Nanobody recognition of NblA

NblA is a small cyanobacterial protein involved in degrading the phycobilisome, a light-harvesting complex. The binder is a 119-residue nanobody, numbered sequentially along its chain.

Target: MMTPQVSAPQLSIEQIVLEIFSTRRITRTDRRRLMSMLLAKDFLSSEEQNSINRMFESLRQGAIRVVD

Starting nanobody: EVQLLESGGGLVQPGGSLRLSCAASGRNLNLYILAWFRQAPGKERELVSEIDLLGSTKYADSVKGRFTISRDNSKNTLYLQMNSLKPEDTAVYYCNAKSFLEPDDDGYWGQGTLVTVSS

Predicted starting complex, target first:
């Protein structure tokens, strides 16, 4: 028996953020995906909020580049 | 969807003070850069003040030292404390919330609150 989560891994907010920091690049698809996932939540965990805050700071400082 | 509602506007004499509030419903403001804009009669809408996710603030030169922006994420509310008001501060004041993850989006706007500074 195959479960849907095994055959089509859904990236978590944390995994998407880690990948963006690893490559130092963020695409329009990444931003829309993150925004969609964040809007599906009423509240963010402390870890999620910290990740978003770090990403905002990195984008403002130019440590992560927007690539589209 | 974020819905924004401004309050605290009114008629005040020169030198007076007002505190504007912008309450959000629907979603937490934690993801948003928050700002106050204003539009005086016959003028273009202009940025008054902005506060980002990290609490860093910016002010228009014309209000620096007199206005203070703040946010209270636990109350889902943005504030603008306006001191030493002048007739040129007369305008409709608008609350704005914009996500850095949607840079092409103008974000969400309130309907505005009127501030009149006149004797």
């Amino acid at each position: 028996m195959m479960t849907p989560q095994v055959s089509a891994p859904q990236l978590s907010i944390e995994q998407i953020v880690l990948e963006i920091f690893s490559t130092r690049r963020i695409t329009r698809t990444d931003r829309r995906r993150l925004m969609s996932m964040l809007l599906a939540k009423d509240f963010l965990s402390s870890e999620e909020q910290n990740s978003i805050n770090r990403m905002f700071e990195s984008l403002r400082q130019g440590a992560i580049r927007v690539v589209d | 969807e974020v819905q924004l509602l401004e309050s605290g506007g009114g008629l005040v004499q020169p030198g007076g003070s007002l505190r504007l509030s912008c309450a959000a419903s629907g979603r937490n403001l934690n993801l948003y850069i928050l700002a106050w804009f204003r539009q005086a009669p016959g003028k273009e809408r202009e940025l008054v003040s902005e506060i980002d996710l990290l609490g860093s603030t910016k002010y228009a030169d014309s209000v620096k030292g007199r206005f203070t922006i703040s946010r209270d994420n636990s109350k889902n509310t943005l504030y603008l404390q306006m001191n030493s008001l002048k007739p040129e501060d007369t305008a409709v004041y608008y609350c704005n919330a914009k996500s850095f993850l949607e840079p092409d989006d103008d974000g969400y706007w309130g309907q505005g609150t009127l501030v009149t500074v006149s004797s």

The site on the target is largely helical. It presents hydrophobic Met35, Leu38, Ile52, Met55, Phe56 and Leu59, polar Gln49 and Asn53, and charged Arg31, Glu57 and Arg60, beside a loop from Lys41 to Leu44. All structures and effects described here are computed, not measured. Each mutant is built on and compared with the parent, the best design up to that point.

1. With L31F in CDR1, predicted affinity for the target rises. The leucine lies against target Leu38, Leu44 and Ile52; the phenylalanine keeps Leu38 and exchanges the others for Met35, which binder Tyr32 releases. An aromatic ring suits this nonpolar surface, though the contacts alone do not explain the gain. The mutant becomes the parent.

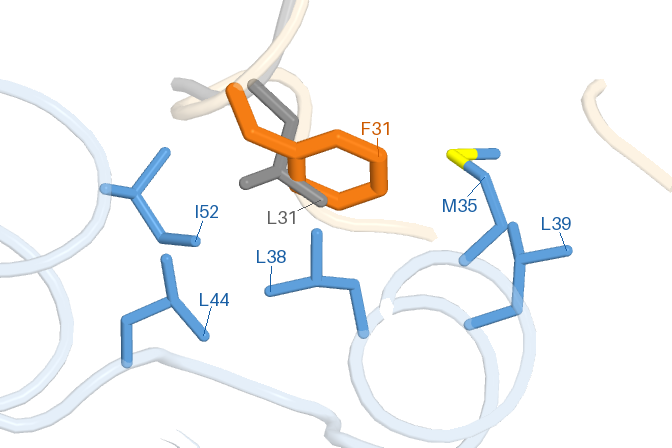
L31F near target Met35, Leu38, Leu44 and Ile52, with the old side chain gray, the new one orange and target residues blue. In every panel, a dashed line is a polar contact in that particular model; the discussion ignores those that don't recur across predictions.

2. Against the parent, N28Q with L54Y and F100H likely loses heavily on binding. The mutant has no reliable modelled placement. In the parent, Asn28 grazes the target's loop, Leu54 in CDR2 meets target Asn53, Phe56 and Glu57, and Phe100 in CDR3 covers target Ile52, Met55, Phe56 and Leu59. Polar histidine seems ill suited to that last patch, but no mutation is isolated.

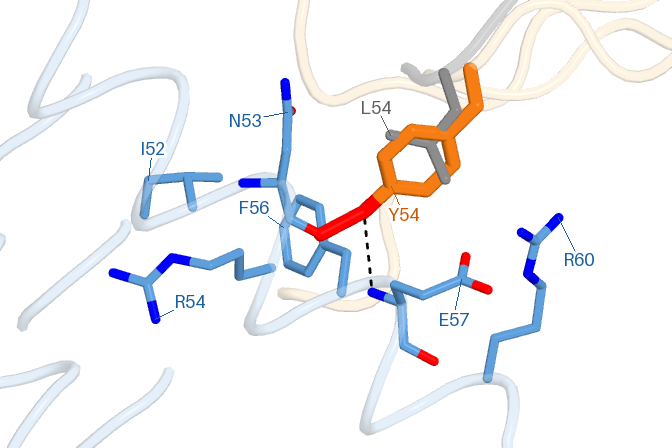
L54Y beside target Asn53, Phe56 and Glu57.

3. Following S99F in CDR3, the binder is expected to hold the target less tightly. Both side chains touch target Met35. Binder Phe31 shifts from Met35 to Leu44 and Ile52, while binder Arg27 and Asn30 lose backbone hydrogen bonds with target Leu39 and Gln49, respectively. The added bulk may displace CDR1.

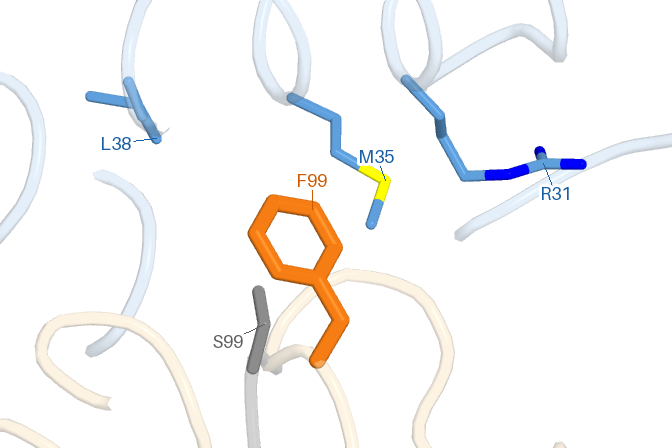
S99F near target Arg31, Met35 and Leu38.

4. The next mutant carries N30L and F31L in CDR1; its predicted affinity is sharply decreased. It cannot be positioned with confidence. Leucine lacks the amide with which Asn30 hydrogen-bonds to target Gln49, and F31L undoes the earlier gain beside target Met35 and Leu38, so both may contribute.

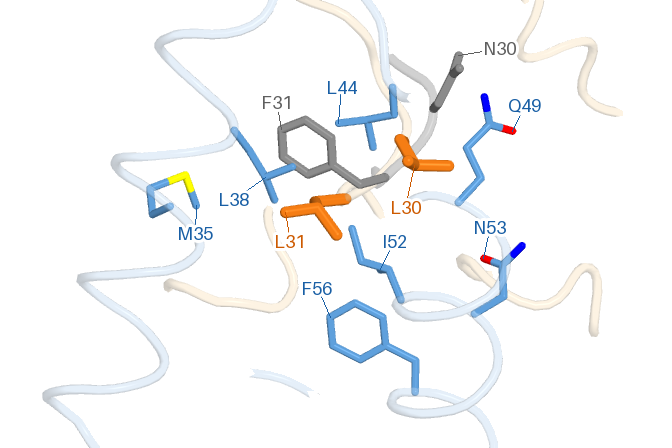
F31L and N30L near target Met35, Leu38, Leu44 and Gln49.

5. The computed affinity conferred by R27W in CDR1 roughly equals the parent's. Arginine donates a hydrogen bond to the backbone of target Leu39, whereas tryptophan makes no lasting contact. That bond therefore appears dispensable. The parent is kept.

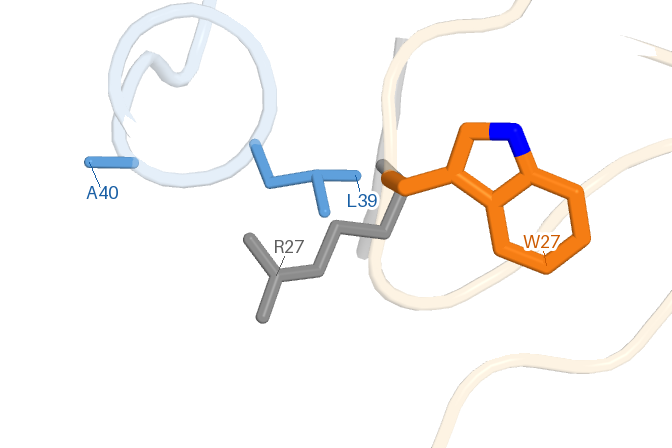
R27W beside target Leu39 and Ala40.

6. Relative to the parent, S99G, F100N and L101I together make a much poorer predicted binder. Its orientation is uncertain. In the parent, this CDR3 stretch spans the target's hydrophobic face, with Leu101 against Leu34 and Met35 and its backbone bonded to target Arg31. Replacing the Phe100 ring with a small amide plausibly costs nonpolar burial, though glycine's flexibility and isoleucine's branching could also matter.

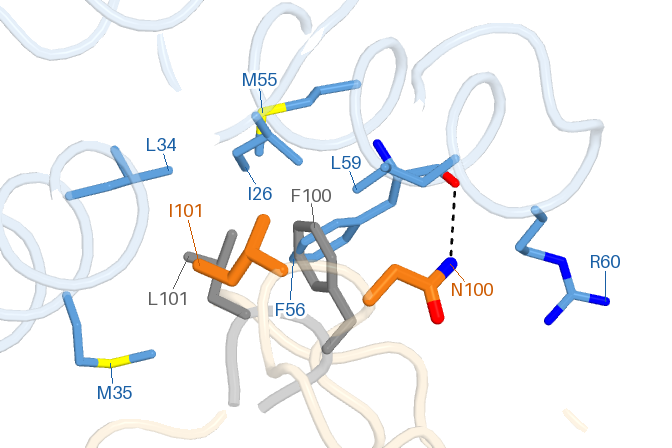
L101I and F100N near target Leu34, Met35, Met55, Phe56 and Leu59.

7. With D52F and L53Y in CDR2, predicted affinity falls steeply. No dependable complex emerges. Both original residues touch target Phe56, and Asp52 forms a salt bridge with target Arg60. The mutant removes that negative charge and adds two rings, which may crowd Phe56.

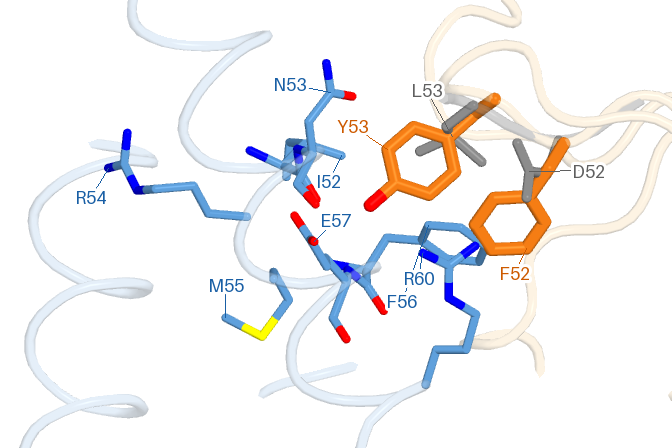
L53Y and D52F overlaid on the parent's pose, near target Phe56 and Arg60.

8. F31V, L54R and S99F together likely bind far more weakly than the parent. Arg54 keeps the leucine's contacts and adds a salt bridge to target Glu57. However, Val31 retains only target Leu38, binder Phe100 leaves target Leu59, and the backbone bond from binder Asn30 to target Gln49 disappears, as with S99F alone. The new charge pair evidently cannot offset the other changes.

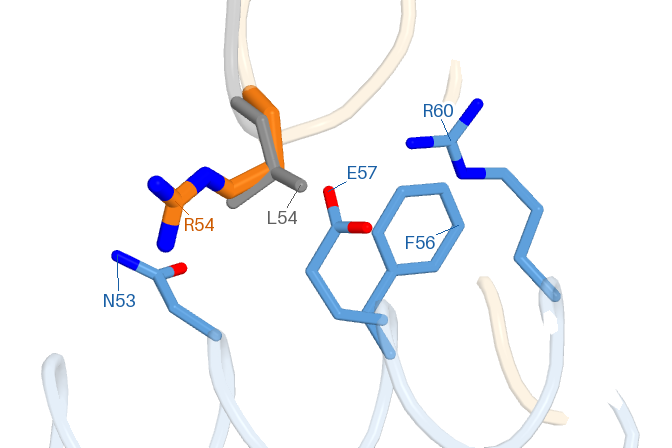
L54R beside target Asn53, Phe56, Glu57 and Arg60.

9. Following L53F, the binder is predicted to grip the target much less tightly. Leucine rests against target Phe56, while the phenylalanine mutant finds no convincing arrangement. Since tyrosine here also accompanied a large loss, the space probably suits an aliphatic side chain better than a rigid ring.

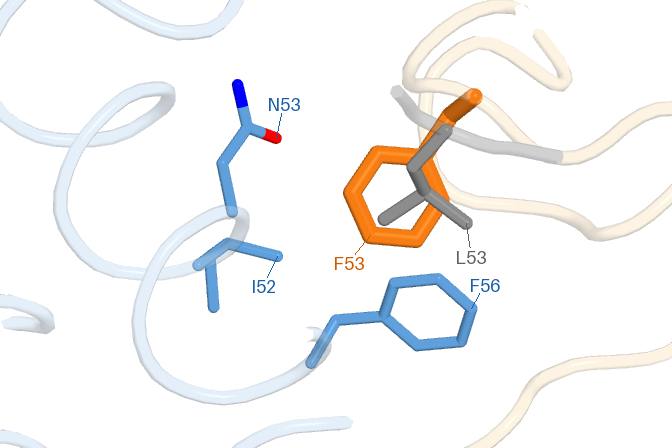
L53F near target Ile52, Asn53 and Phe56.

10. Another mutant combines F31T, L54F and L101M; computed affinity is greatly reduced. Its binding mode is unresolved. Threonine brings a hydroxyl to target Met35 and Leu38, while the leucines against target Phe56 and Leu34 both change shape. With a mutation in every CDR, the cause cannot be assigned.

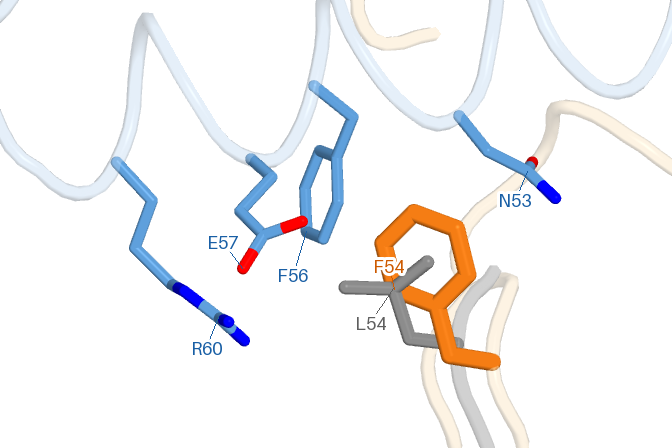
L54F superimposed on the parent's pose, beside target Asn53, Phe56 and Glu57.

11. The predicted affinity conferred by R27Q, F31E and L54R trails the parent's by a wide margin. No trustworthy contacts can be read. Glutamate would put a charge against target Met35 and Leu38, where shedding its water should be costly, although the other mutations may share responsibility.

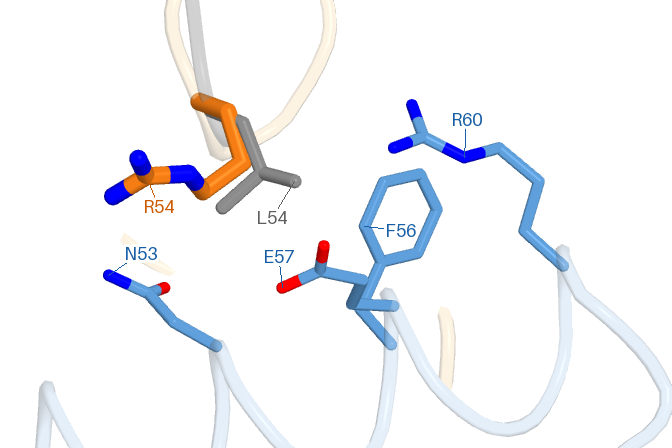
L54R laid onto the parent's pose, near target Phe56, Glu57 and Arg60.

12. I33F in CDR1 with D52E in CDR2 makes the nanobody a far poorer binder in prediction. The docking is uncertain. Ile33 and Asp52 both border target Phe56, and both replacements are larger. Glutamate preserves the charge that pairs with target Arg60, which suggests that fit matters here as well as charge.

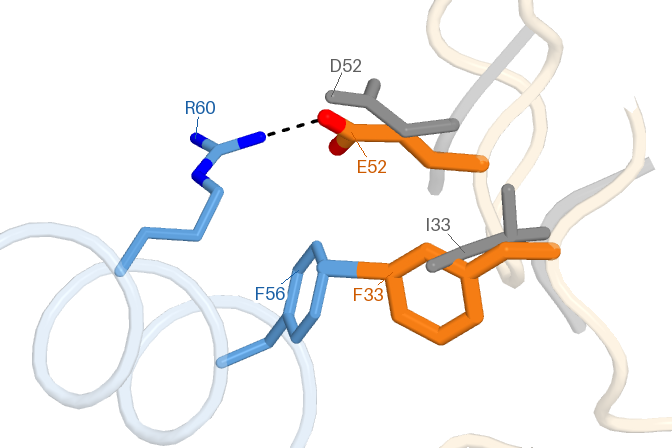
D52E and I33F beside target Phe56 and Arg60.

13. With N30L alone, predicted affinity falls. Asparagine hydrogen-bonds to target Gln49 through backbone and side chain, whereas leucine only brushes it. This position appears to need a polar partner for the glutamine. The drop is smaller than in mutant 4, implying that F31L added to that loss.

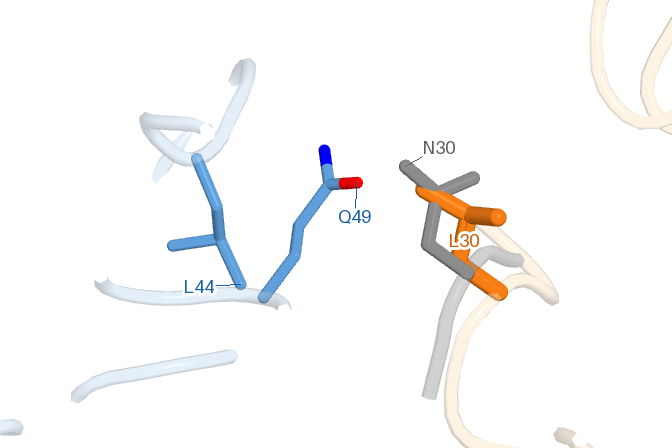
N30L near target Leu44 and Gln49.

14. Against the parent, R27E with S99T likely loses on binding. Glu27 touches target Leu39 without the arginine's hydrogen bond, and Thr99 keeps the contact with target Met35. Since R27W gives up the same bond harmlessly, the new charge or the extra methyl may be responsible; the contacts do not say which.

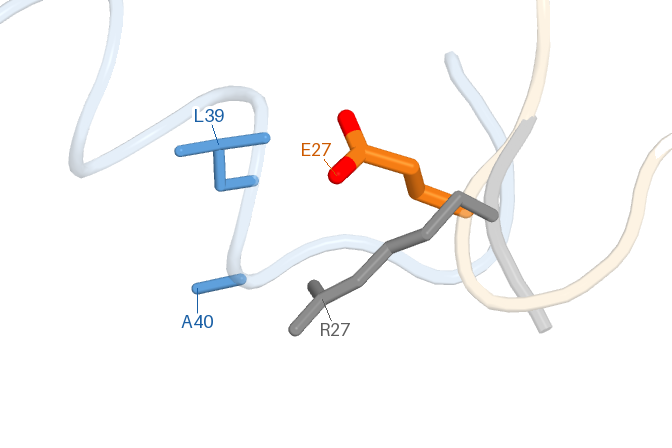
R27E beside target Leu39 and Ala40.

15. Following L101W, the binder is expected to bind far less tightly. Tryptophan retains the leucine's contacts and spreads onto target Arg31, Leu38 and Met55, while binder Glu102 gains a salt bridge to that arginine. Yet binder Ser99 leaves target Met35, and CDR1 loses its backbone bonds with target Leu39 and Gln49. The large indole may gain local contact by unseating its neighbors.

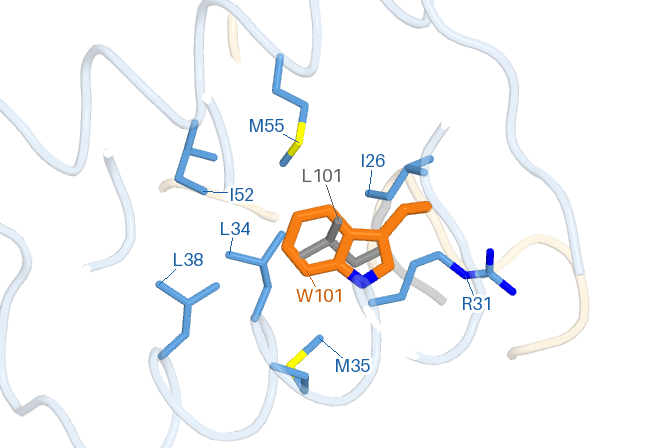
L101W among target Arg31, Leu34, Met35, Leu38 and Met55.

16. A further mutant carries N30S and D105E; predicted affinity is increased. Serine preserves the asparagine's hydrogen bonding to target Gln49 with a smaller side chain, and neither acid at CDR3 position 105 steadily touches the target. Binder Tyr32 regains target Met35, and binder Leu101 now rests against target Arg31. The loops may seat better, though neither mutation is tested alone. Both pass into the new parent.

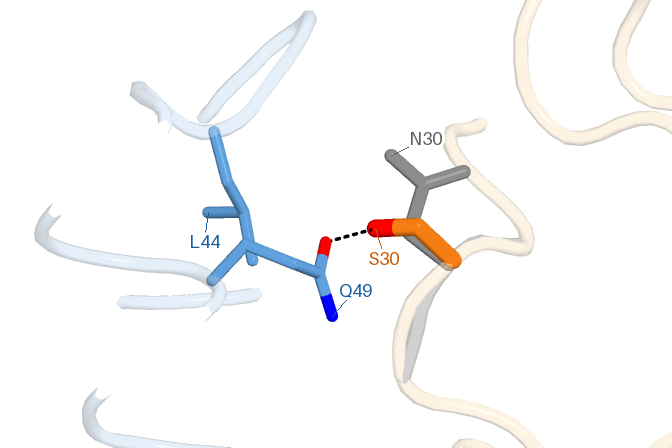
N30S near target Leu44 and Gln49.

17. The modelled affinity conferred by R27S, N28V and E102L exceeds the parent's. Ser27 gives up the bond to target Leu39, but Val28 settles against target Asp42 and Phe43, which asparagine only skims. Leu102 replaces a charge beside target Met35, and binder Phe31 reaches target Leu44. Better nonpolar matching is a plausible cause, with the credit undivided. All three mutations are carried forward.

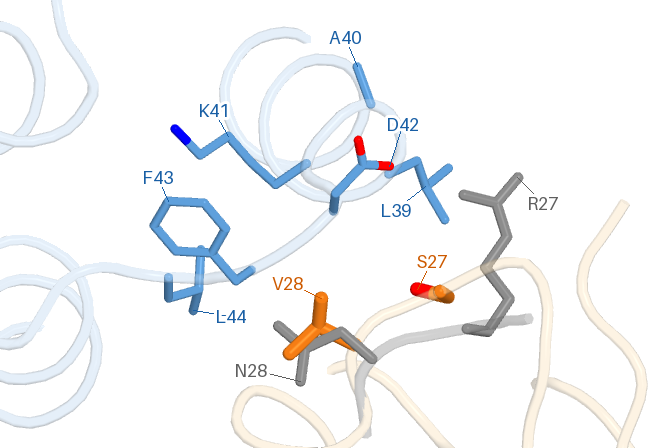
N28V and R27S along the target segment from Leu39 to Leu44.

18. Relative to the parent, F31I gives an essentially equivalent predicted binder. Isoleucine keeps target Leu38 and Leu44 but loses Met35, and binder Val28 releases target Asp42. In this background a sizeable hydrophobic side chain seems sufficient, aromatic or not. The parent retains Phe31.

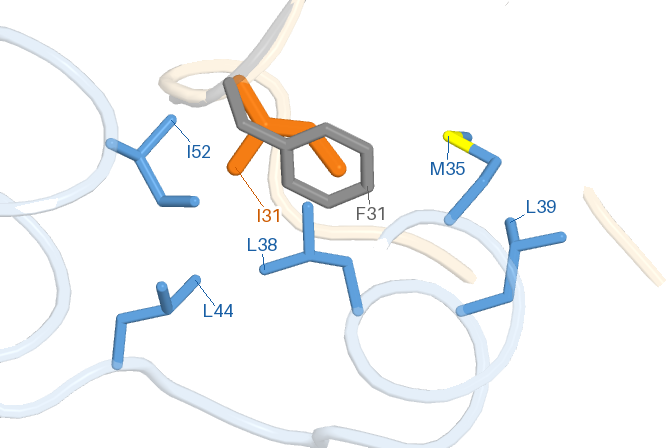
F31I near target Met35, Leu38 and Leu44.

The best design overall is mutant 17, which carries R27S, N28V, N30S, L31F, E102L and D105E. Its interface is modelled with confidence, and its predicted binding is far stronger than that of the starting nanobody.

Final nanobody: EVQLLESGGGLVQPGGSLRLSCAASGSVLSFYILAWFRQAPGKERELVSEIDLLGSTKYADSVKGRFTISRDNSKNTLYLQMNSLKPEDTAVYYCNAKSFLLPDEDGYWGQGTLVTVSS

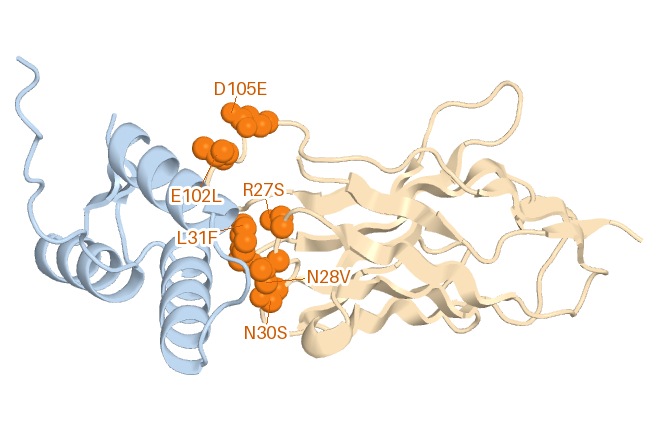
The final complex, with the target pale blue, the binder pale orange and side chains that differ from the start as orange spheres.

The predictions favor close-fitting hydrophobic cover of this target's helices. Binder Phe100 spans target Ile52, Met55, Phe56 and Leu59, while binder Ile33, Leu53 and Leu54 surround Phe56. Around target Met35, the favored binder residues are a small Ser99, Tyr32, and leucines at 101 and 102. Binder position 31 takes phenylalanine or isoleucine against target Leu38 and Leu44, and Val28 extends the cover to target Phe43. The favored polar partners are serine or asparagine at binder position 30 for target Gln49, and binder Asp52 for target Arg60; binder Arg27 is expendable.

The predictions disfavor aromatic bulk at binder positions 53, 99 and 101, and leucine at 30. On the weaker evidence of combined mutations, they also discourage polar residues at 31 and 100 and enlargement at 33 and 52. Added contacts or salt bridges are not expected to pay when they come at the cost of the hydrogen bonding to target Gln49.